A minibinder against an AraC family transcriptional regulator

The starting design is a helical minibinder of 89 residues, modelled against an AraC family transcriptional regulator from Bacteroidia.

Target sequence: MPKSPSTIMHEQVLLPGNSPIRVKWNDFPHFTFPWHFHDEMEIVYVLKSQGTRFIADSMESFAEGDLVMVGSQVPHYWKNHQEYYQEASGLRVNAVVVQFAKDFMEKSIQNYPEMVHLKHLFDRSMLGIHFAMPANREIGEKVKALYGLKGFRRMMGLLEVLDAMAHSSDYRLLATADYHLNPLNVNDFRIEKVLNYINLNYTGNISLSEMARQFGMNISSFSRYFKLKTGKTLIRYINEMRIGYACKLLQENTQSISQVCYESGFNNVSNFNRFFKEKMGVTPREYVSAFQ

Starting design: MSSRRRLSAEEAIEKLQEIKERLKDPMDPEEVNELSREVEDVLIRSPDKDNDWLRDLKTQFFQTEFYNAKDLRIMVKYMIKALERELAR

Predicted structure:
Amino acid sequence: MPKSPSTIMHEQVLLPGNSPIRVKWNDFPHFTFPWHFHDEMEIVYVLKSQGTRFIADSMESFAEGDLVMVGSQVPHYWKNHQEYYQEASGLRVNAVVVQFAKDFMEKSIQNYPEMVHLKHLFDRSMLGIHFAMPANREIGEKVKALYGLKGFRRMMGLLEVLDAMAHSSDYRLLATADYHLNPLNVNDFRIEKVLNYINLNYTGNISLSEMARQFGMNISSFSRYFKLKTGKTLIRYINEMRIGYACKLLQENTQSISQVCYESGFNNVSNFNRFFKEKMGVTPREYVSAFQ
Amino acid sequence: MSSRRRLSAEEAIEKLQEIKERLKDPMDPEEVNELSREVEDVLIRSPDKDNDWLRDLKTQFFQTEFYNAKDLRIMVKYMIKALERELAR
Repeated sequence: MPKSPSTIMHEQVLLPGNSPIRVKWNDFPHFTFPWHFHDEMEIVYVLKSQGTRFIADSMESFAEGDLVMVGSQVPHYWKNHQEYYQEASGLRVNAVVVQFAKDFMEKSIQNYPEMVHLKHLFDRSMLGIHFAMPANREIGEKVKALYGLKGFRRMMGLLEVLDAMAHSSDYRLLATADYHLNPLNVNDFRIEKVLNYINLNYTGNISLSEMARQFGMNISSFSRYFKLKTGKTLIRYINEMRIGYACKLLQENTQSISQVCYESGFNNVSNFNRFFKEKMGVTPREYVSAFQ
Repeated sequence: MSSRRRLSAEEAIEKLQEIKERLKDPMDPEEVNELSREVEDVLIRSPDKDNDWLRDLKTQFFQTEFYNAKDLRIMVKYMIKALERELAR
């Protein structure tokens, strides 16, 4: 048996409270987050910087004005040009990132004819969508406006963005034709439910026995099943999610490293620091410094 | 001491494309692991001087084990693109 394999980092997206939407205005020297995925839908509008983006199985250049929509579980990664990583470069990344729940307005979209175009948009986003001029700028201004909105107004604003995206013909799909050659994973509803439970509870205590009981399995069967389906032990999977959440808290830069450690679900700072460095390649302090 | 022969970018691309065509789900993790070792061999022997993207991809690959064909195929596609950029210089 090989060790618990891991291919792509599962980033935990922090959605505030029970809100389905998070909007970030990024401002830092260069992209640092590794190749990753998450459950949330994502829109990225690049205001400043250049480099290469990896979305689904595509690898393409990006620059100011780049606007993409990335569906749930689609792997993605941004890397700046080499000069951004040199000390004293003076170069900055500015981007607006919108993340929202994969089931955003799902029942309404399924049941209301007026919203079927959003379903088609979400389906297309599973391949990654790039919006070209002039749509990228028109929609991008609506995306920027979301940053200044809160509550229901932000939800209305997001619907306006999605409507504009769905009606635009100025788009291209990023994934190649053979990107979705693995239909068997969509038929495993049990693993989907297990992963969703972990996604909702990973900052708290999750035990193998509780998971097994929750999903109607004995402990050894659950452990074997989980490792078969994810390539990881339960504890390894949870800790990687906790690190992803910690990264988001560190980016917000409103809490001490100790506070981030405990809020993300770790029980002591020494283990947190070690695991963070193992997974991210840098210490939590170094990670925060990359955003100053 | 390794005795592995270095590959040209063209040779590396050909090998990676052959591996990519074999990466089709369903595959069990052992089959994916075998193909991952083939990818590893190609990467160790591949030119990456002045190719920051390929070096970054090698780093991510060597820190990761793959358990499904889809994920490994995506990484292989990135590697092919990075090597194609080398040939276009």

The binder rests on the target mainly through helices 3 and 4 and the loop between them. On helix 4, Ile74, Met75 and Tyr78 gather around the target's Trp35, while the binder's Lys77 forms salt bridges with the target's Asp57 and Asp178. On helix 3, Trp53 and Leu57 cover a strand surface that includes the target's Thr52, Phe54 and Met59, and the binder's Asp56 pairs with the target's Tyr77 and Lys79. All structures and outcomes here are computed, and none has been confirmed by experiment.

1. Replacing the binder's Glu65 to Asn is predicted to boost binding over the starting design. The glutamate, in the loop after helix 3, lies against the target's Pro5 and shares a backbone hydrogen bond with its Ser6. With asparagine the binder shifts, and this position instead grazes the target's Lys232, Glu240 and Met241. The binder's Gln60 gains a hydrogen bond to the backbone of the target's Trp35, while the binder's Tyr67 leaves the target's Gly231. Since the asparagine's own contacts are light, the benefit may come from the new seating as a whole. The replacement is carried forward.

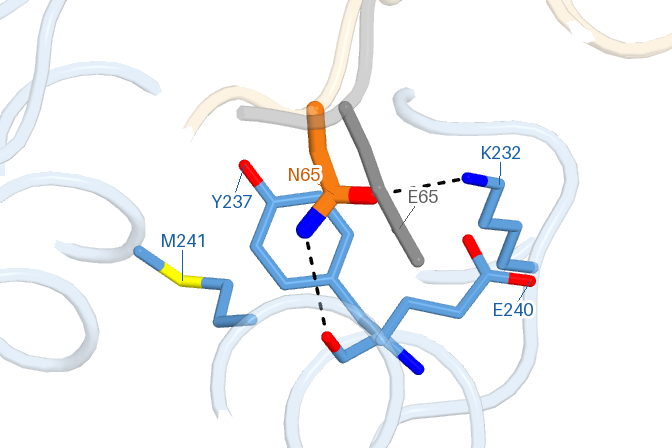
Glu65 to Asn near the target's Lys232, Tyr237, Glu240 and Met241, with the old binder laid onto the new pose, the old side chain gray, the new one orange and target residues blue. The close-ups each come from a single predicted structure, whose polar contacts are dashed; some don't hold up in repeat predictions, and the text doesn't count them.

2. Together, Ile74 to Met and Met75 to Tyr underperform the best design so far by a wide margin in silico. Both original helix 4 residues touch the target's Trp35, and the isoleucine also meets the target's Asp57 and Tyr179. The variant cannot be placed reliably, so its contacts are unknown. A longer chain and a bulky ring may crowd the tryptophan, but neither replacement can be blamed alone, and both are dropped.

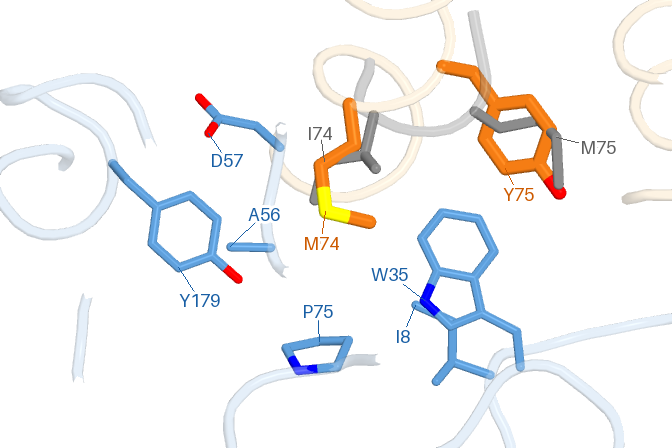
Ile74 to Met and Met75 to Tyr, with target residues including Trp35, Asp57 and Tyr179.

3. Gln60 to Trp is expected to hurt greatly. From helix 3, the glutamine hydrogen-bonds to the target's Tyr77 and to the backbone of its Trp35. With tryptophan, the prediction finds no dependable arrangement of the complex. A large, rigid indole probably fits poorly where a slender amide approaches the target's main chain, and glutamine stays.

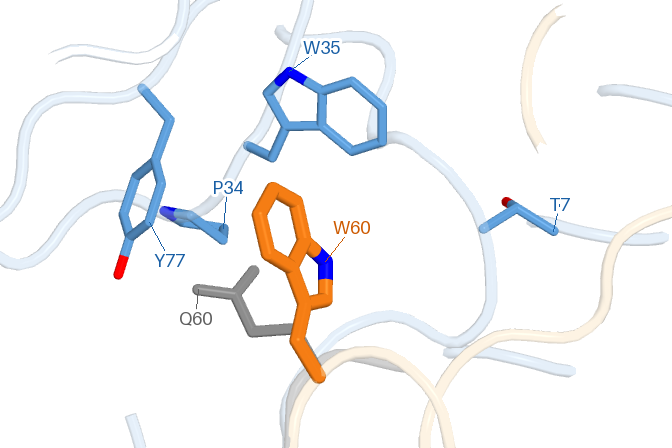
Gln60 to Trp beside the target's Pro34, Trp35 and Tyr77.

4. Phe61 to Ser leaves predicted binding about the same. The phenylalanine, on helix 3, has no consistent partner, whereas the serine hydrogen-bonds to the target's Tyr77. The pose shifts, bringing the binder's Pro26 and Pro29 against the target's Leu228. However, the binder's Asp56 loses its bond to the target's Tyr77, and the target's Trp35 loses its hydrogen bond with the binder's Gln60 and its contact with the binder's Met75. Gains and losses appear to cancel, and the variant is set aside.

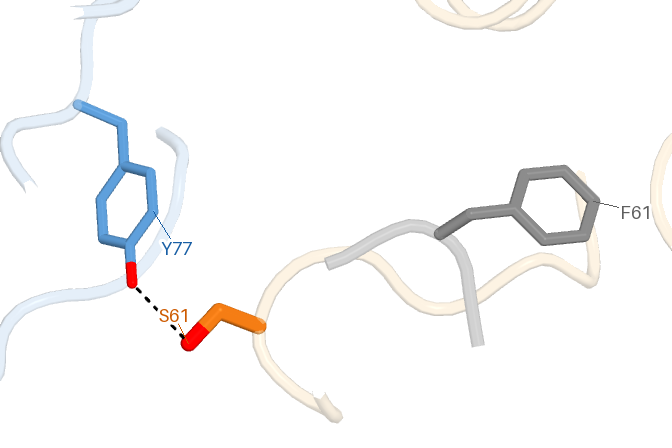
Phe61 to Ser beside the target's Tyr77, with the old binder laid onto the new pose.

5. The pair Glu30 to Lys and Asp56 to Glu is predicted to diminish binding sharply. The binder's Glu30, on helix 2, makes no lasting contact, while its Asp56 hydrogen-bonds to the target's Tyr77 and lies against the target's Lys79. No trustworthy pose emerges for the variant. The charge reversal, the longer acid or their combination could be responsible, and neither replacement is kept.

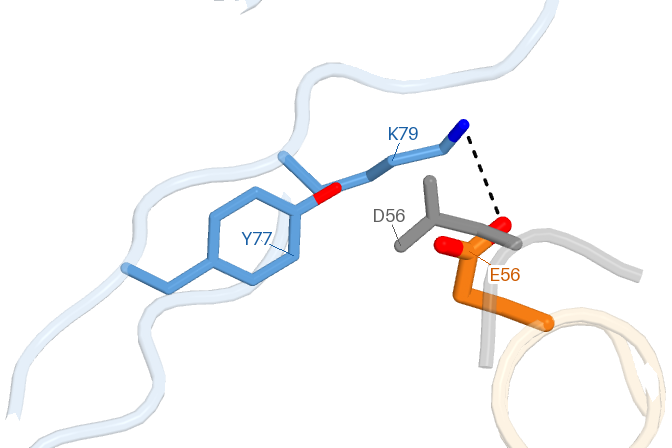
Asp56 to Glu with the target's Tyr77 and Lys79.

6. With Leu57 to Ala and Thr59 to Leu, the variant underperforms severely in silico. These helix 3 residues make only glancing contacts beforehand, the leucine with the target's Phe54 and Tyr77 and the threonine with its Gln251. Afterwards the binder's placement is uncertain. One replacement removes hydrophobic surface and the other swaps a small polar group for a larger nonpolar one, but such light contacts do not explain so large a loss. Both are discarded.

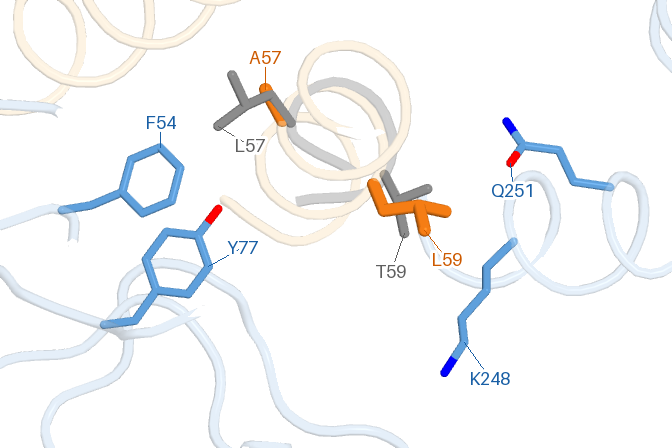
Leu57 to Ala and Thr59 to Leu, laid onto the earlier pose, with the target's Phe54, Tyr77, Lys248 and Gln251.

7. Tyr78 to Ile performs on a par with the best design so far in silico. The tyrosine sits among the target's Trp35, Phe54, Asp57 and Met59, with hydrogen bonds to that tryptophan and to the backbone of the target's Ala56. Isoleucine gives up the bonds and the methionine contact but keeps the rest. As the pose shifts, other bonds are exchanged, including a new one from the binder's Lys81 to the backbone of the target's Asp57. Packing may matter more here than the hydroxyl, or the rearrangement may compensate. Tyrosine is retained.

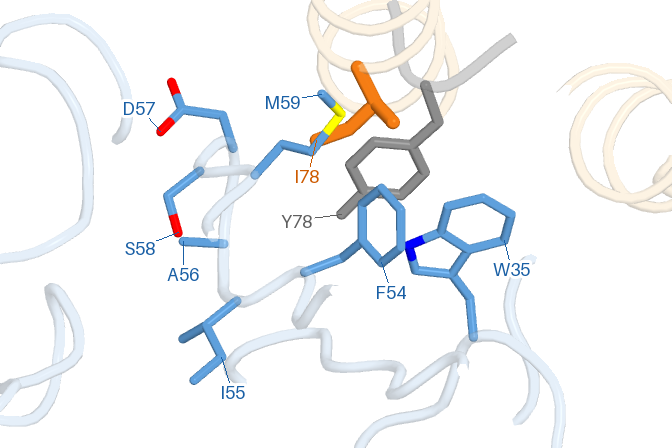
Tyr78 to Ile among target residues including Trp35, Phe54, Ala56, Asp57 and Met59.

8. Phe66 to Tyr is expected to hurt badly. The phenylalanine reaches from the loop to the target's Trp35, and with tyrosine the complex can no longer be modelled with confidence. The only difference is a hydroxyl, which suggests that the ring's tip has either no spare room or no partner for a polar group. Phenylalanine remains.

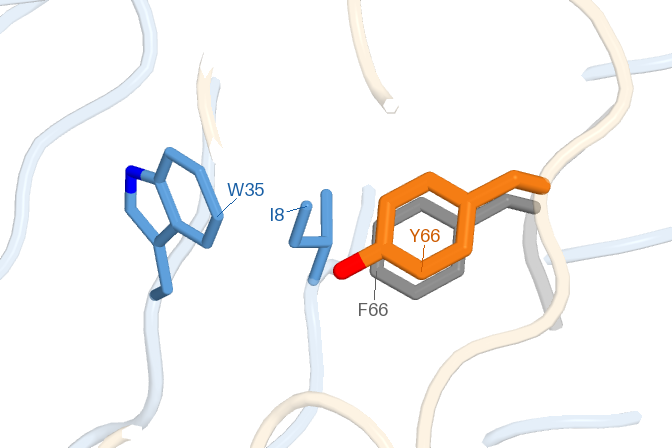
Phe66 to Tyr with the target's Ile8 and Trp35.

9. Combining Asp25 to His with Tyr67 to Ala makes little difference to predicted binding. Both lie in binder loops, where the aspartate brushes the target's Asn182 and the tyrosine leans on its Leu195. Neither new residue holds a regular contact. Those interactions therefore seem dispensable, though the pair offers no advantage and is not adopted.

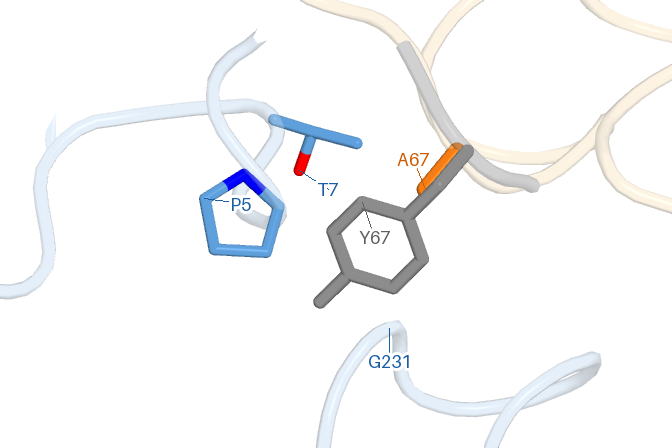
Tyr67 to Ala with the target's Pro5, Thr7 and Gly231, the old binder laid onto the new pose.

10. Glu40 to Val far outperforms the best design so far in silico. The glutamate, on helix 2, only skims the target's Lys279, whereas valine settles against the neighbouring Met280. The binder's Ile44 now meets the target's Tyr287, and the binder's Arg55 and Thr59 reach the target's Gln251, the threonine through a hydrogen bond. The binder's Asp71 loses contact with the target's Ile8. A carboxylate is costly to bury beside methionine, so a compact nonpolar side chain plausibly lets this face close against the target's helices. Valine is carried forward.

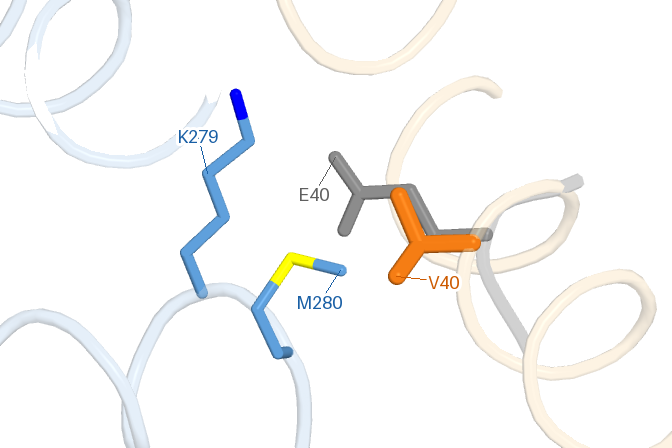
Glu40 to Val beside the target's Lys279 and Met280.

11. Phe62 to Asp is predicted to diminish binding greatly. The ring, on helix 3, nestles among the target's Cys247, Met280 and Tyr287, and the residue also makes a backbone hydrogen bond with the target's Lys279. Aspartate keeps none of this. The pose shifts, and the binder's Pro29 and Glu30 come away from the target's Lys229, Thr230 and Gly231. The phenylalanine appears to be an anchor in a hydrophobic patch that a short acid cannot fill, and it stays.

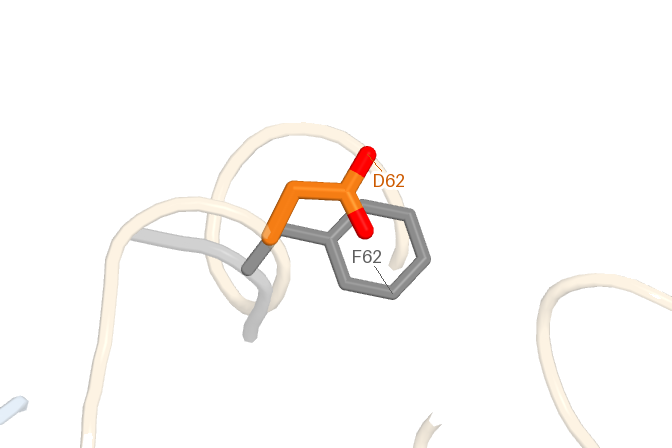
Phe62 to Asp, with the old binder laid onto the new pose and no target residue near enough to draw.

12. Asp56 to Phe is expected neither to help nor to hurt appreciably. The ring loses the aspartate's hydrogen bond to the target's Tyr77, but still touches that residue and the target's Lys79, and extends to its Phe54. The binder's Leu57 gains contact with the target's Met59, while the binder's Gln60 loses its bonds to the target's Trp35 and Tyr77. Added packing seems to offset the lost hydrogen bonding. Aspartate is kept.

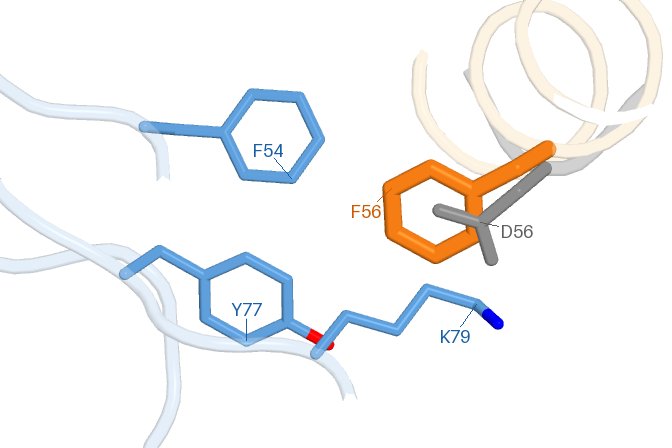
Asp56 to Phe with the target's Phe54, Tyr77 and Lys79.

13. Made together, Trp53 to Ile and Asp71 to Leu are predicted to boost binding. The tryptophan hydrogen-bonds to the target's Thr52 and lies against its Met59, whereas isoleucine fits against the target's Thr52, Phe54 and Lys79. On helix 4, the aspartate hardly reaches the target's Trp35, but leucine engages it along with the target's Phe37 and Leu184. The binder's Lys70 also gains contact with the target's Leu184 and a bond to the backbone of its Asn182. Both new side chains plausibly suit these largely hydrophobic surroundings, although their contributions cannot be separated. Both are carried forward.

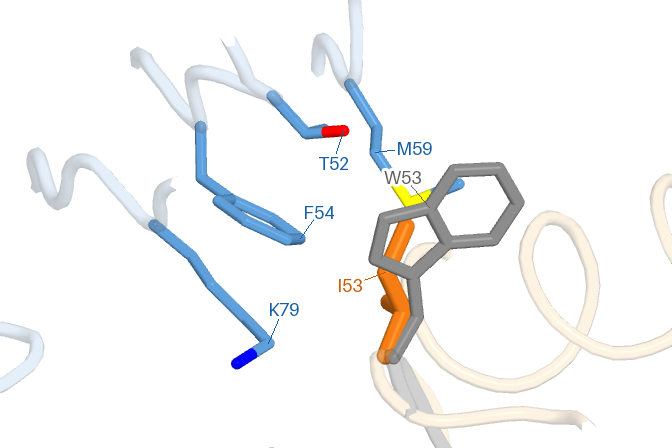
Trp53 to Ile with the target's Thr52, Phe54, Met59 and Lys79.

14. Glu30 to Ser with Lys77 to Gln roughly matches the best design so far in silico. Binder position 30 just grazes the target's Gly231 with either side chain. The lysine forms salt bridges with the target's Asp57 and Asp178 and a hydrogen bond with its Thr176, while glutamine keeps only a faint contact with that Asp57. A new salt bridge from the binder's Lys20 to the target's Asp178 may make up part of the loss. The pair is not adopted.

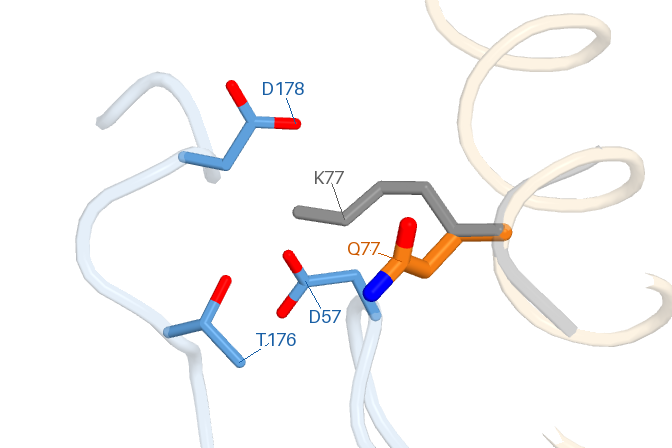
Lys77 to Gln with the target's Asp57, Thr176 and Asp178.

The best design overall is variant 13, which carries Glu40 to Val, Trp53 to Ile, Glu65 to Asn and Asp71 to Leu. It far outperforms the starting design in silico, and its interface is predicted with confidence.

Final design: MSSRRRLSAEEAIEKLQEIKERLKDPMDPEEVNELSREVVDVLIRSPDKDNDILRDLKTQFFQTNFYNAKLLRIMVKYMIKALERELAR

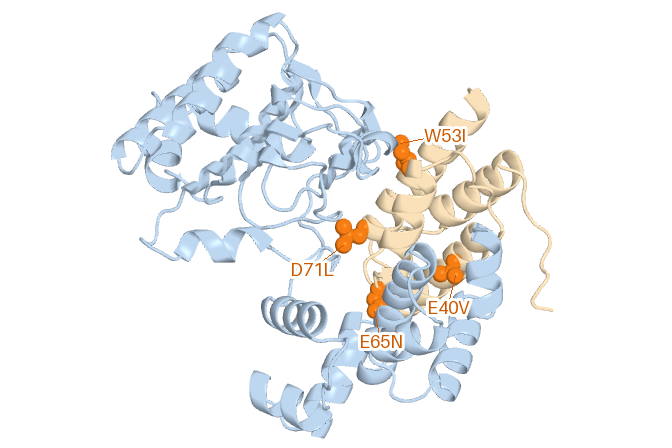
The whole final complex, with the target pale blue, the binder pale orange and the side chains that differ from the start as orange spheres.

The predictions favor a binder that covers the target's hydrophobic patches with closely fitting nonpolar side chains. Around the target's Met280 and Tyr287, this means the binder's compact Val40, its Ile44 and its aromatic Phe62. Around the target's Trp35, it means the binder's Phe66, Leu71, Ile74 and Met75, with tyrosine or isoleucine at position 78. Over the target's Phe54 lie the binder's Ile53 and Leu57. The evidence for binder positions 53, 57, 71, 74 and 75 comes only from paired replacements, and that for position 44 only from contacts.

Among polar binder residues, the predictions favor asparagine over glutamate at position 65 and a slim glutamine at 60. Individual polar bonds from binder positions 56, 77 and 78 appear exchangeable when other contacts form. The features to avoid are acids at binder positions 40 and 62, and probably 71, a bulky ring at 60 and a hydroxyl on the ring at 66.